Scientist: The target is thiosulfate sulfurtransferase from an unclassified Oleiphilus: MSYKCISVPQARSLMREKACSLVDIRDPASFASVNIEGSVHISNDNVQQYLSDMDKEKPLIVVCYHGNSSQGAAEFFASQGCREVYSLDGGFVEWQQGD

The starting antibody Fv is: VH: QVQLVQSGAEVKKPGASVKVSCKASGYTFTSLLINWMRQAPGQGLEWMGWIRPENGETTYADKFQGRVTFTLDTSISTAYMELSRLRSDDTAVYYCARTSPIIFDYDSAKWGQGTLVTVSS VL: DVVMTQSPLSLPVTLGQPASISCRSSQSLVNSLGMNMLHWYLQKPGQSPQLLIYLGSFWNWGVPDRFSGSGSGTDFTLKISRVEAEDVGVYYCMQSVQLPLTFGQGTKLEIK

Predicted structure:
């Protein structure tokens, strides 16, 4: 299946309505400094375990810096059987502006 | 804004060494890899290796092993590449480039402007 | 080392016409996660290389949609649907499936 792009307001609305999984693919130092509450940092080392453990029926929102790299990652997660996958438009930078 | 600013052009004689600097700004220097590439005049790109600023670990391409050294000065967010025992075929533009260690992250890619090193007798 | 072979090495194109560049690798570029670790760069005259396409088919930020990447495994293609003057430069494929990172020889795109 394919992923979809979702805006920050749409993502906030979705997260209020449903239990969602959030993953962050930014570099380790950026994630450690500040991130979206409840997000899981995904790296080369943990992605296979994360896929094994996650609920693939829950909406998954993929976060990068600005919404570009999250598209490639979202496509990857969709190819691994995640049923409802979103790439966050504007990324963490835009999300942070809404705080 | 992220910038990688390299030191100026150099002219060297065979047998000498050259040290090129790459000053990073606009991000947390220790979080991303610094790669070094070169491009001989009219030729393609060649990867020389990388250094991990968080711990100083280096990986060198076999072709350069024993002649190249990557170092850091984290207090001024600067990476260095030193190439020794220069030959005329080391004449090239040398680039530093930042990349993410995260396999999914391509937004972090940024290249310096390049440094011409000319090796002539 | 993974050998990357591009064709053609020289590509003169009439403005507005399509262009196609092939990249073939000496071994599969698919990693253990099933991702095609193949990327396309453009080096415009006098500039540093810039990333166009990552993971075979994804656009980098700001890349026009007239560029498209396709392929898998060992055979990859970059297409430009309508060449514009700003597209002039040398195109490189690059693999990141294993070290050392290796580039193709480059394809010089020129306007005839």
């Amino acid at each position: 299946m394919s992923y979809k792009c979702i805006s920050v307001p749409q993502a906030r609305s979705l997260m209020r309505e449903k239990a969602c999984s959030l993953v962050d693919i930014r570099d380790p130092a950026s994630f450690a400094s500040v991130n979206i509450e409840g997000s899981v940092h995904i790296s080369n080392d943990n992605v296979q375990q994360y896929l094994s453990d996650m609920d693939k029926e829950k909406p998954l929102i993929v976060v990068c810096y600005h919404g570009n790299s999250s598209q490639g990652a979202a496509e990857f997660f969709a190819s691994q059987g995640c049923r409802e996958v979103y790439s966050l438009d504007g990324g963490f930078v835009e999300w942070q502006q809404g705080d | 804004q992220v910038q990688l600013v390299q030191s100026g052009a150099e002219v060297k004689k065979p047998g000498a060494s050259v040290k090129v600097s790459c000053k990073a700004s606009g991000y947390t220097f220790t979080s991303l890899l610094i790669n070094w590439m070169r491009q001989a005049p009219g030729q393609g790109l060649e990867w020389m290796g990388w250094i991990r600023p968080e711990n100083g670990e280096t990986t060198y391409a076999d072709k350069f092993q024993g002649r190249v050294t990557f170092t850091l000065d984290t207090s001024i967010s600067t990476a260095y590449m030193e190439l020794s025992r220069l030959r005329s075929d080391d004449t090239a533009v040398y680039y530093c480039a930042r990349t993410s260690p995260i396999i999914f992250d391509y937004d972090s890619a940024k290249w310096g402007q390049g440094t011409l090193v000319t090796v002539s007798s | 080392d993974v050998v990357m072979t591009q064709s053609p090495l020289s590509l003169p194109v009439t403005l507005g016409q399509p262009a196609s560049i092939s990249c073939r690798s000496s071994q599969s570029l698919v990693n253990s996660l099933g991702m095609n670790m193949l990327h396309w760069y453009l080096q415009k005259p006098g500039q540093s290389p810039q990333l166009l396409i990552y993971l075979g088919s994804f656009w980098n930020w700001g890349v026009p949609d007239r560029f498209s990447g396709s392929g898998s495994g060992t055979d990859f293609t970059l297409k430009i649907s309508r060449v514009e003057a700003e597209d002039v430069g040398v195109y490189y494929c690059m693999q990141s499936v294993q070290l050392p990172l290796t580039f193709g020889q480059g394809t010089k795109l020129e306007i005839k």

Where do they meet?

Colleague: Around the target's C64–S69 segment, the helix through F76, and stretches near D27 and N44. Numbering is sequential along each chain; antibody residues are marked heavy or light, and the rest are the target's. Every structure and outcome here is computed, with no assay behind it.

Scientist: The first step combines heavy P101→S, heavy D107→T and light W59→D. The proline's backbone hydrogen-bonds to N44, the aspartate bonds to N68 and S69, and the tryptophan grazes N68. Where does this land relative to the parent sequence?

Colleague: Far below it in predicted binding. No reliable pose emerges, so contacts can't assign blame.

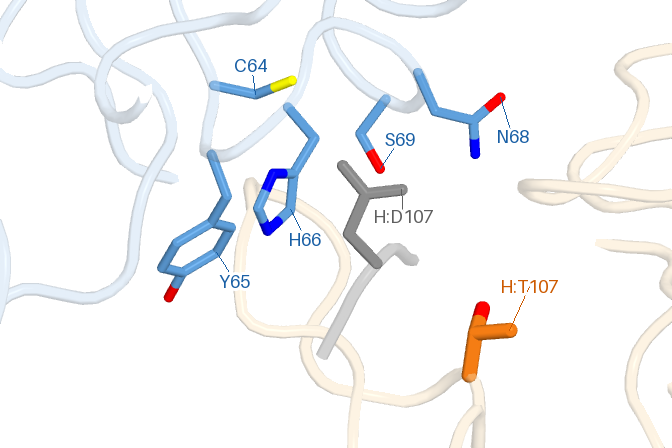
Heavy D107→T overlaid on the parent's pose near target N68 and S69, with the old side chain gray, the new orange and the target blue. These views use one predicted model apiece and draw its polar contacts as dashes; the text goes by what most predictions agree on, which may be fewer bonds.

Scientist: Does heavy D107→E alone favour or disfavour binding? Besides those bonds, the aspartate leans on Y65.

Colleague: It strongly favours predicted binding and enters the parent sequence. Glutamate hydrogen-bonds to the backbone of H66, G67, N68 and S69. Its extra methylene probably lets the carboxylate reach a cradle of backbone NH groups.

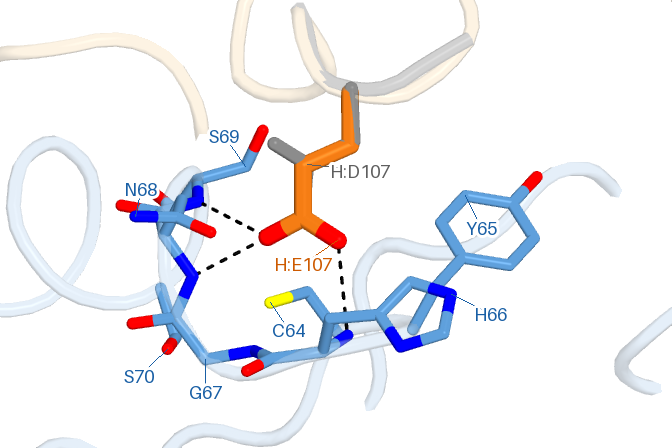
Heavy D107→E beside target C64 through S70.

Scientist: Light M35 rests on F76. Would light M35→Y disrupt binding?

Colleague: Yes, severely in the prediction, leaving no trustworthy pose. A rigid ring may not fit where flexible methionine does.

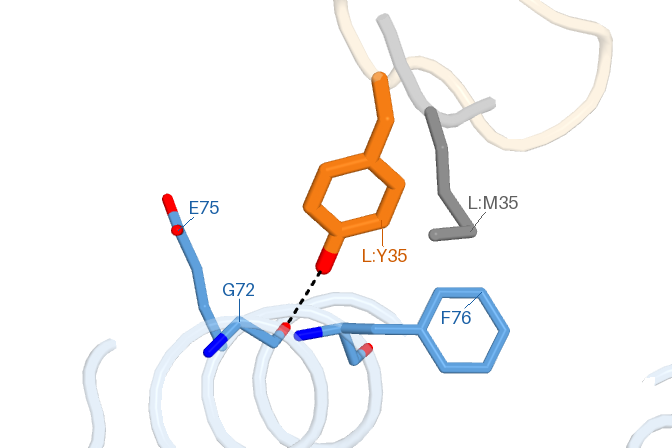
Light M35→Y near target G72, E75 and F76.

Scientist: Heavy I102 lies against S43. Would heavy I102→N make the binder better?

Colleague: Probably, yes; predicted binding improves, and the swap stays. Asparagine keeps that contact and hydrogen-bonds to the backbone of I25 and I42, which isoleucine's side chain cannot. That seems to outweigh losses elsewhere, including heavy P101's bond to N44.

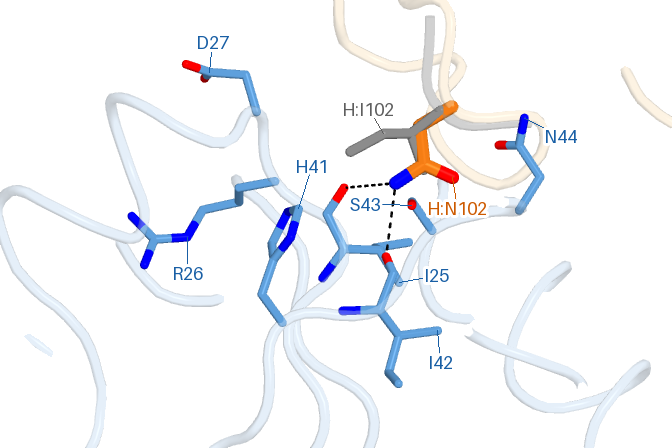
Heavy I102→N among target I25, I42 and S43.

Scientist: What's the verdict on heavy N102→D, heavy F104→W and light F58→N? The asparagine makes those backbone bonds, heavy F104 nestles among I25, V47, A73 and F76, and light F58 covers Y3, Q71, G72 and E75.

Colleague: Unfavourable, with much weaker predicted binding and no dependable pose. Losing a hydrogen-bond donor, crowding a pocket or removing an aromatic face could each contribute.

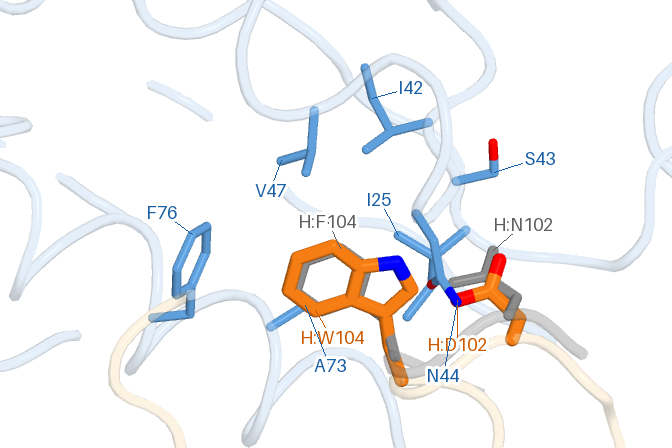
Heavy F104→W and N102→D near target I25, I42, V47 and F76.

Scientist: Where does a variant with heavy L32→Y, P101→T and E107→D land? The leucine skims D27, the proline skims N44, and the glutamate grips the Y65–S69 backbone.

Colleague: Below the parent sequence, as modelled. Tyrosine gains hydrogen bonds to D27 and Y65, and threonine still skims N44, but aspartate bonds only to S69. The shortened acid is the likeliest cause.

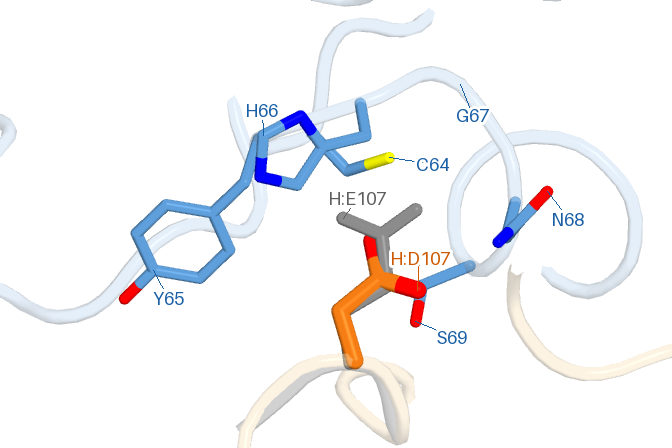
Heavy E107→D beside target C64 through S69.

Scientist: Heavy D105 brushes I25, D27, Y65 and S69. Does heavy D105→Y favour or disfavour binding?

Colleague: It strongly disfavours predicted binding. Tyrosine settles against Y65, while heavy E107 loses its bond to the S69 backbone and light Y54 leaves G72. The ring's bulk may unsettle its neighbours.

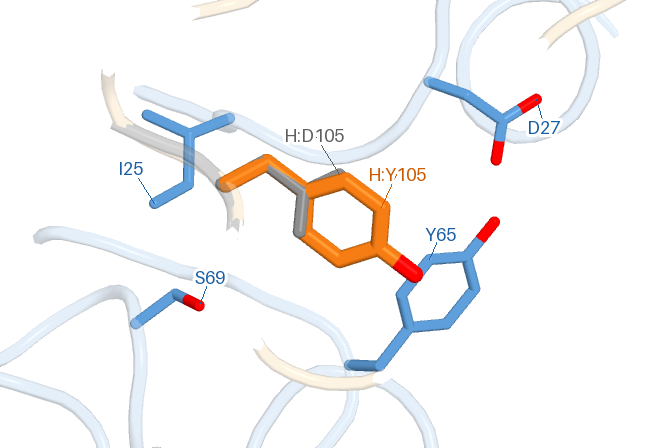
Heavy D105→Y near target I25, D27, Y65 and S69.

Scientist: Would light W59→R, at the fringe of N68, disrupt binding?

Colleague: No, predicted binding looks undisturbed, and the parent sequence stands. Arginine also hardly reaches N68, suggesting a peripheral position, though light L33 picks up V47.

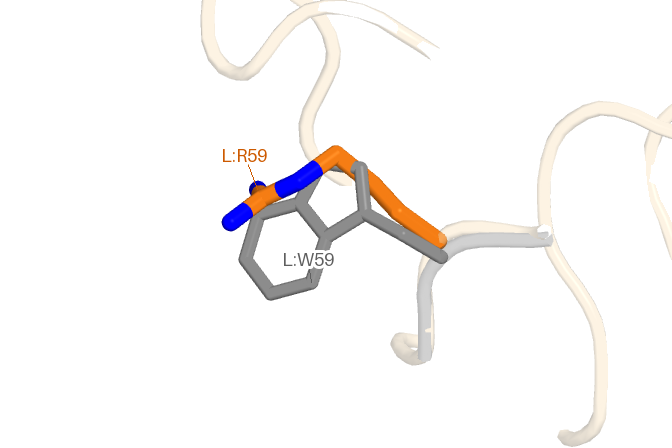
Light W59→R, with no target residue close enough to draw.

Scientist: Heavy S31 hydrogen-bonds to D27. Would heavy S31→T make the binder better?

Colleague: Probably not; the prediction looks unchanged, so serine stays. Threonine shifts its packing from D27 to A29 but keeps the bond, presumably through its own hydroxyl.

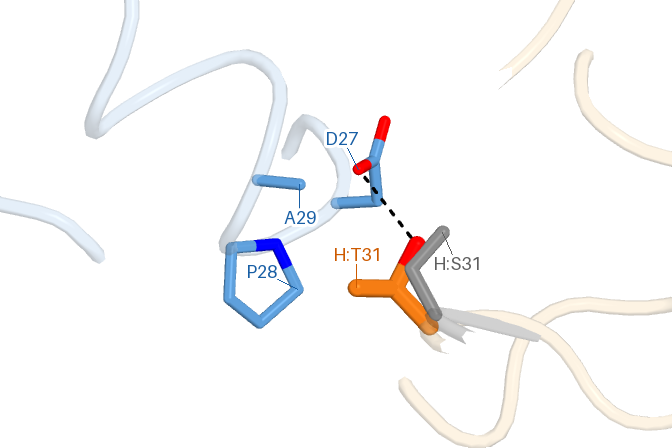
Heavy S31→T beside target D27, P28 and A29.

Scientist: What's the verdict on heavy Y106→K? The tyrosine's backbone bonds to S69.

Colleague: Unfavourable, with far weaker predicted binding. The bond survives and light L33 gains V47, so the contacts don't explain it. Perhaps tyrosine supports the shape of CDR-H3.

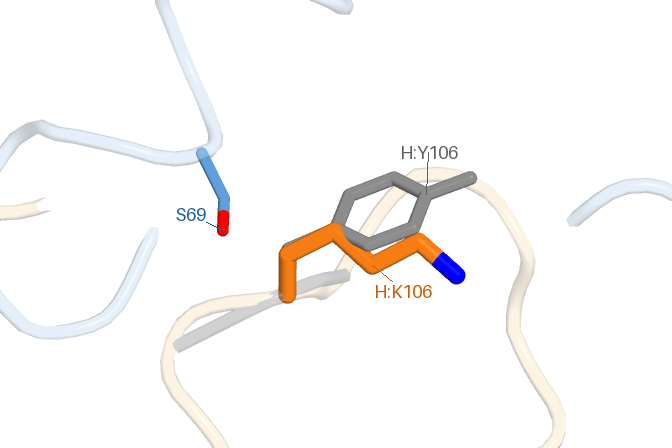
Heavy Y106→K beside target S69.

Scientist: Take heavy F104→M, heavy E107→D and light W61→P. The phenylalanine fills its hydrophobic pocket, the glutamate holds Y65–S69, and the tryptophan lies on H66 and N68. Where does this step land?

Colleague: Far below the parent sequence in the prediction. Methionine still occupies the pocket, but aspartate holds only S69, proline meets only N68, and light Y54 stops packing against N68. The loosened hold on that segment probably matters, though no swap is isolated.

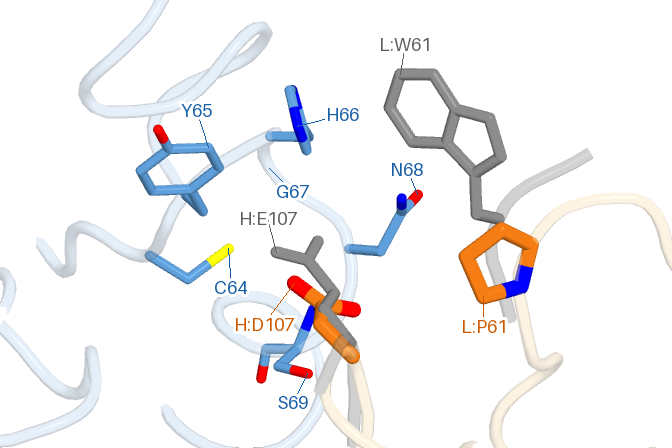
Heavy E107→D and light W61→P around target C64 through S69.

Scientist: Does light W61→H, replacing that same ring on H66 and N68, favour or disfavour binding?

Colleague: Neither, as computed, so it isn't kept. Histidine trades the packing for a hydrogen bond to N68, apparently an even exchange.

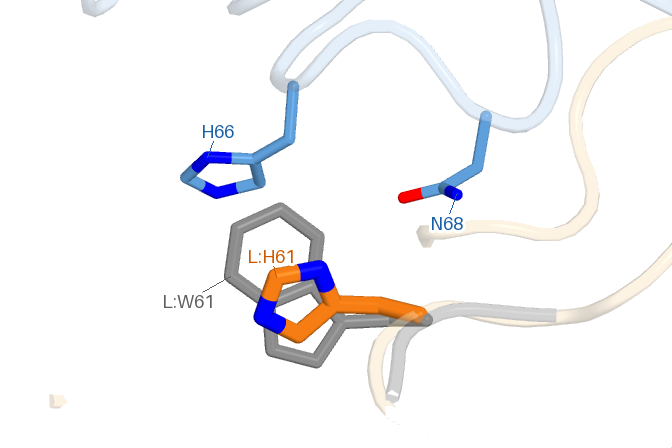
Light W61→H near target H66 and N68.

Scientist: Would heavy D105→L, heavy S108→V and light L33→I disrupt binding? Both heavy residues brush Y65, and light L33 sits against Q48 and F76.

Colleague: Yes, predicted binding drops sharply, with no credible pose to inspect. Putting greasy side chains in place of polar ones near Y65 is one possible cause.

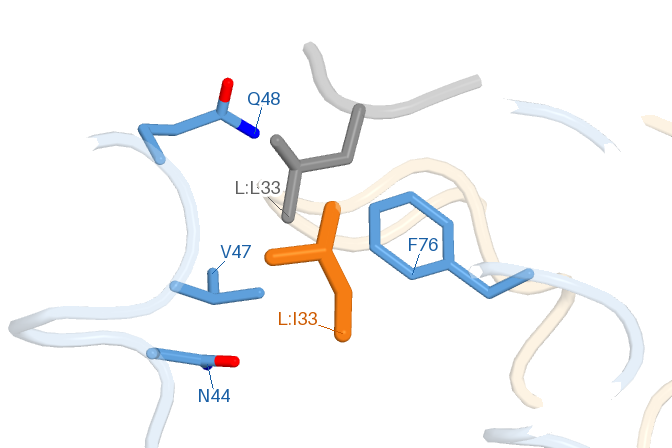
Light L33→I near target V47, Q48 and F76.

Scientist: Would heavy L32→F, heavy D105→E and light W59→R make the binder better? The old residues make only glancing contact: leucine with D27, aspartate around Y65 and S69, tryptophan with N68.

Colleague: Probably, yes; the prediction improves, and all three carry forward. Phenylalanine presses on D27, while glutamate meets C64 and Y65 and hydrogen-bonds to S69. Arginine still grazes N68 and is neutral alone, so the gain likely comes from the longer reach of one or both heavy swaps.

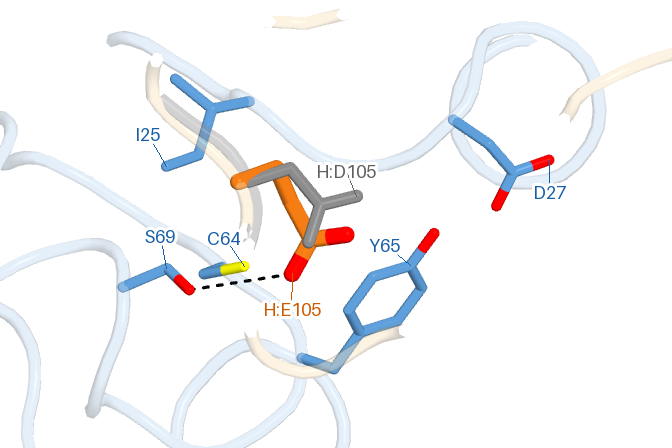
Heavy D105→E near target C64, Y65 and S69.

Scientist: Light W61 still lies on H66 and N68. What's the verdict on light W61→T?

Colleague: Neutral. Predicted binding is unchanged, and tryptophan stays. Threonine scarcely reaches N68, heavy E107 loses its G67 bond and light Y54 its S69 packing, so the interface seems to have some slack.

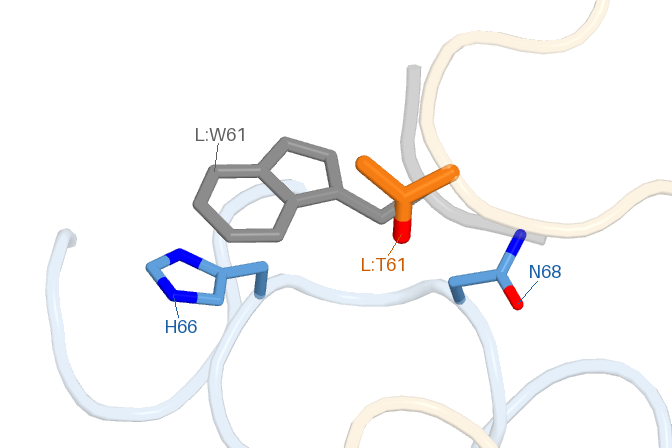
Light W61→T near target H66 and N68.

Scientist: And where does light W61→H, at that same contact, land against this newer parent sequence?

Colleague: On par in the prediction, so it isn't adopted. Histidine now touches both residues and bonds to N68, plausibly standing in for the larger ring.

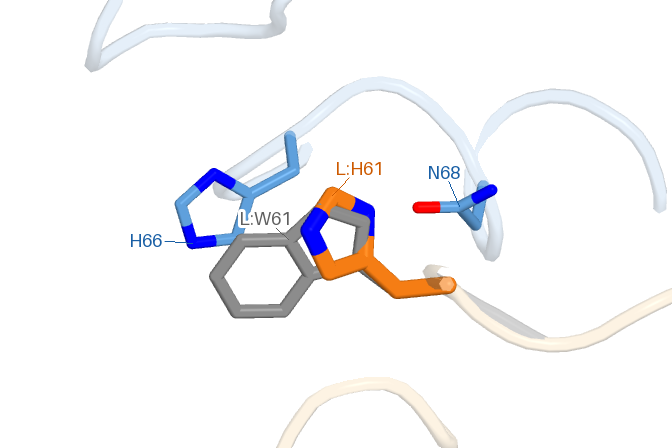
Light W61→H beside target H66 and N68.

Scientist: Do heavy E107→D, heavy S108→Y and light L33→D favour or disfavour binding? The glutamate grips Y65–S69, the serine skims Y65, and the leucine meets Q48 and F76.

Colleague: They strongly disfavour predicted binding, and the pose is uncertain. A shorter acid, added bulk and a charge beside F76 could all hurt.

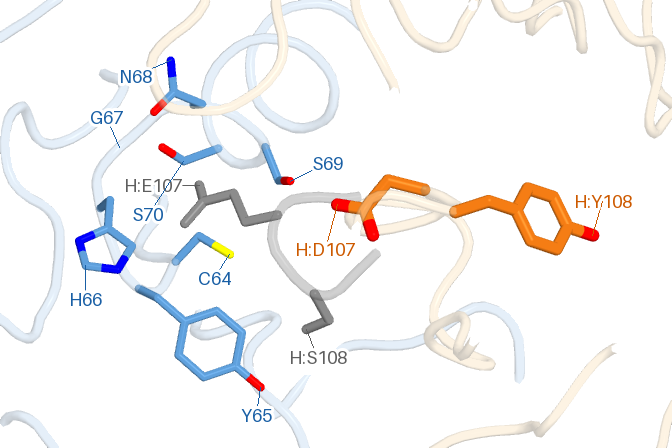
Heavy E107→D and S108→Y overlaid on the parent's pose near target C64 through S70.

Scientist: Which design ranks best overall?

Colleague: The one with heavy L32→F, I102→N, D105→E and D107→E plus light W59→R, predicted to bind far better than the start, with a confidently modelled interface: VH: QVQLVQSGAEVKKPGASVKVSCKASGYTFTSFLINWMRQAPGQGLEWMGWIRPENGETTYADKFQGRVTFTLDTSISTAYMELSRLRSDDTAVYYCARTSPNIFEYESAKWGQGTLVTVSS VL: DVVMTQSPLSLPVTLGQPASISCRSSQSLVNSLGMNMLHWYLQKPGQSPQLLIYLGSFRNWGVPDRFSGSGSGTDFTLKISRVEAEDVGVYYCMQSVQLPLTFGQGTKLEIK

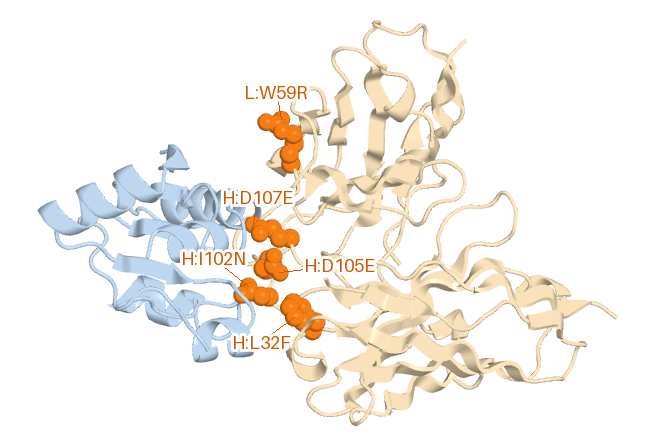
The final complex, with the target pale blue, the binder pale orange and side chains that differ from the start as orange spheres.

Scientist: So what does this target want?

Colleague: The predictions chiefly favour a CDR-H3 that reaches the target's backbone: glutamate at heavy 107 for Y65–S69, and asparagine at heavy 102 for I25 and I42. Heavy E105 and F32 are favoured as part of a combination. Heavy F104 and light L33, M35 and F58 supply hydrophobic packing along the F76 helix, though only light M35 is varied alone. Heavy 31 accepts serine or threonine, light 59 arginine, and light 61 histidine or threonine.

They argue against shortening heavy 107, against tyrosine at heavy 105 or light 35, and against lysine at heavy 106, even though its backbone bond survives.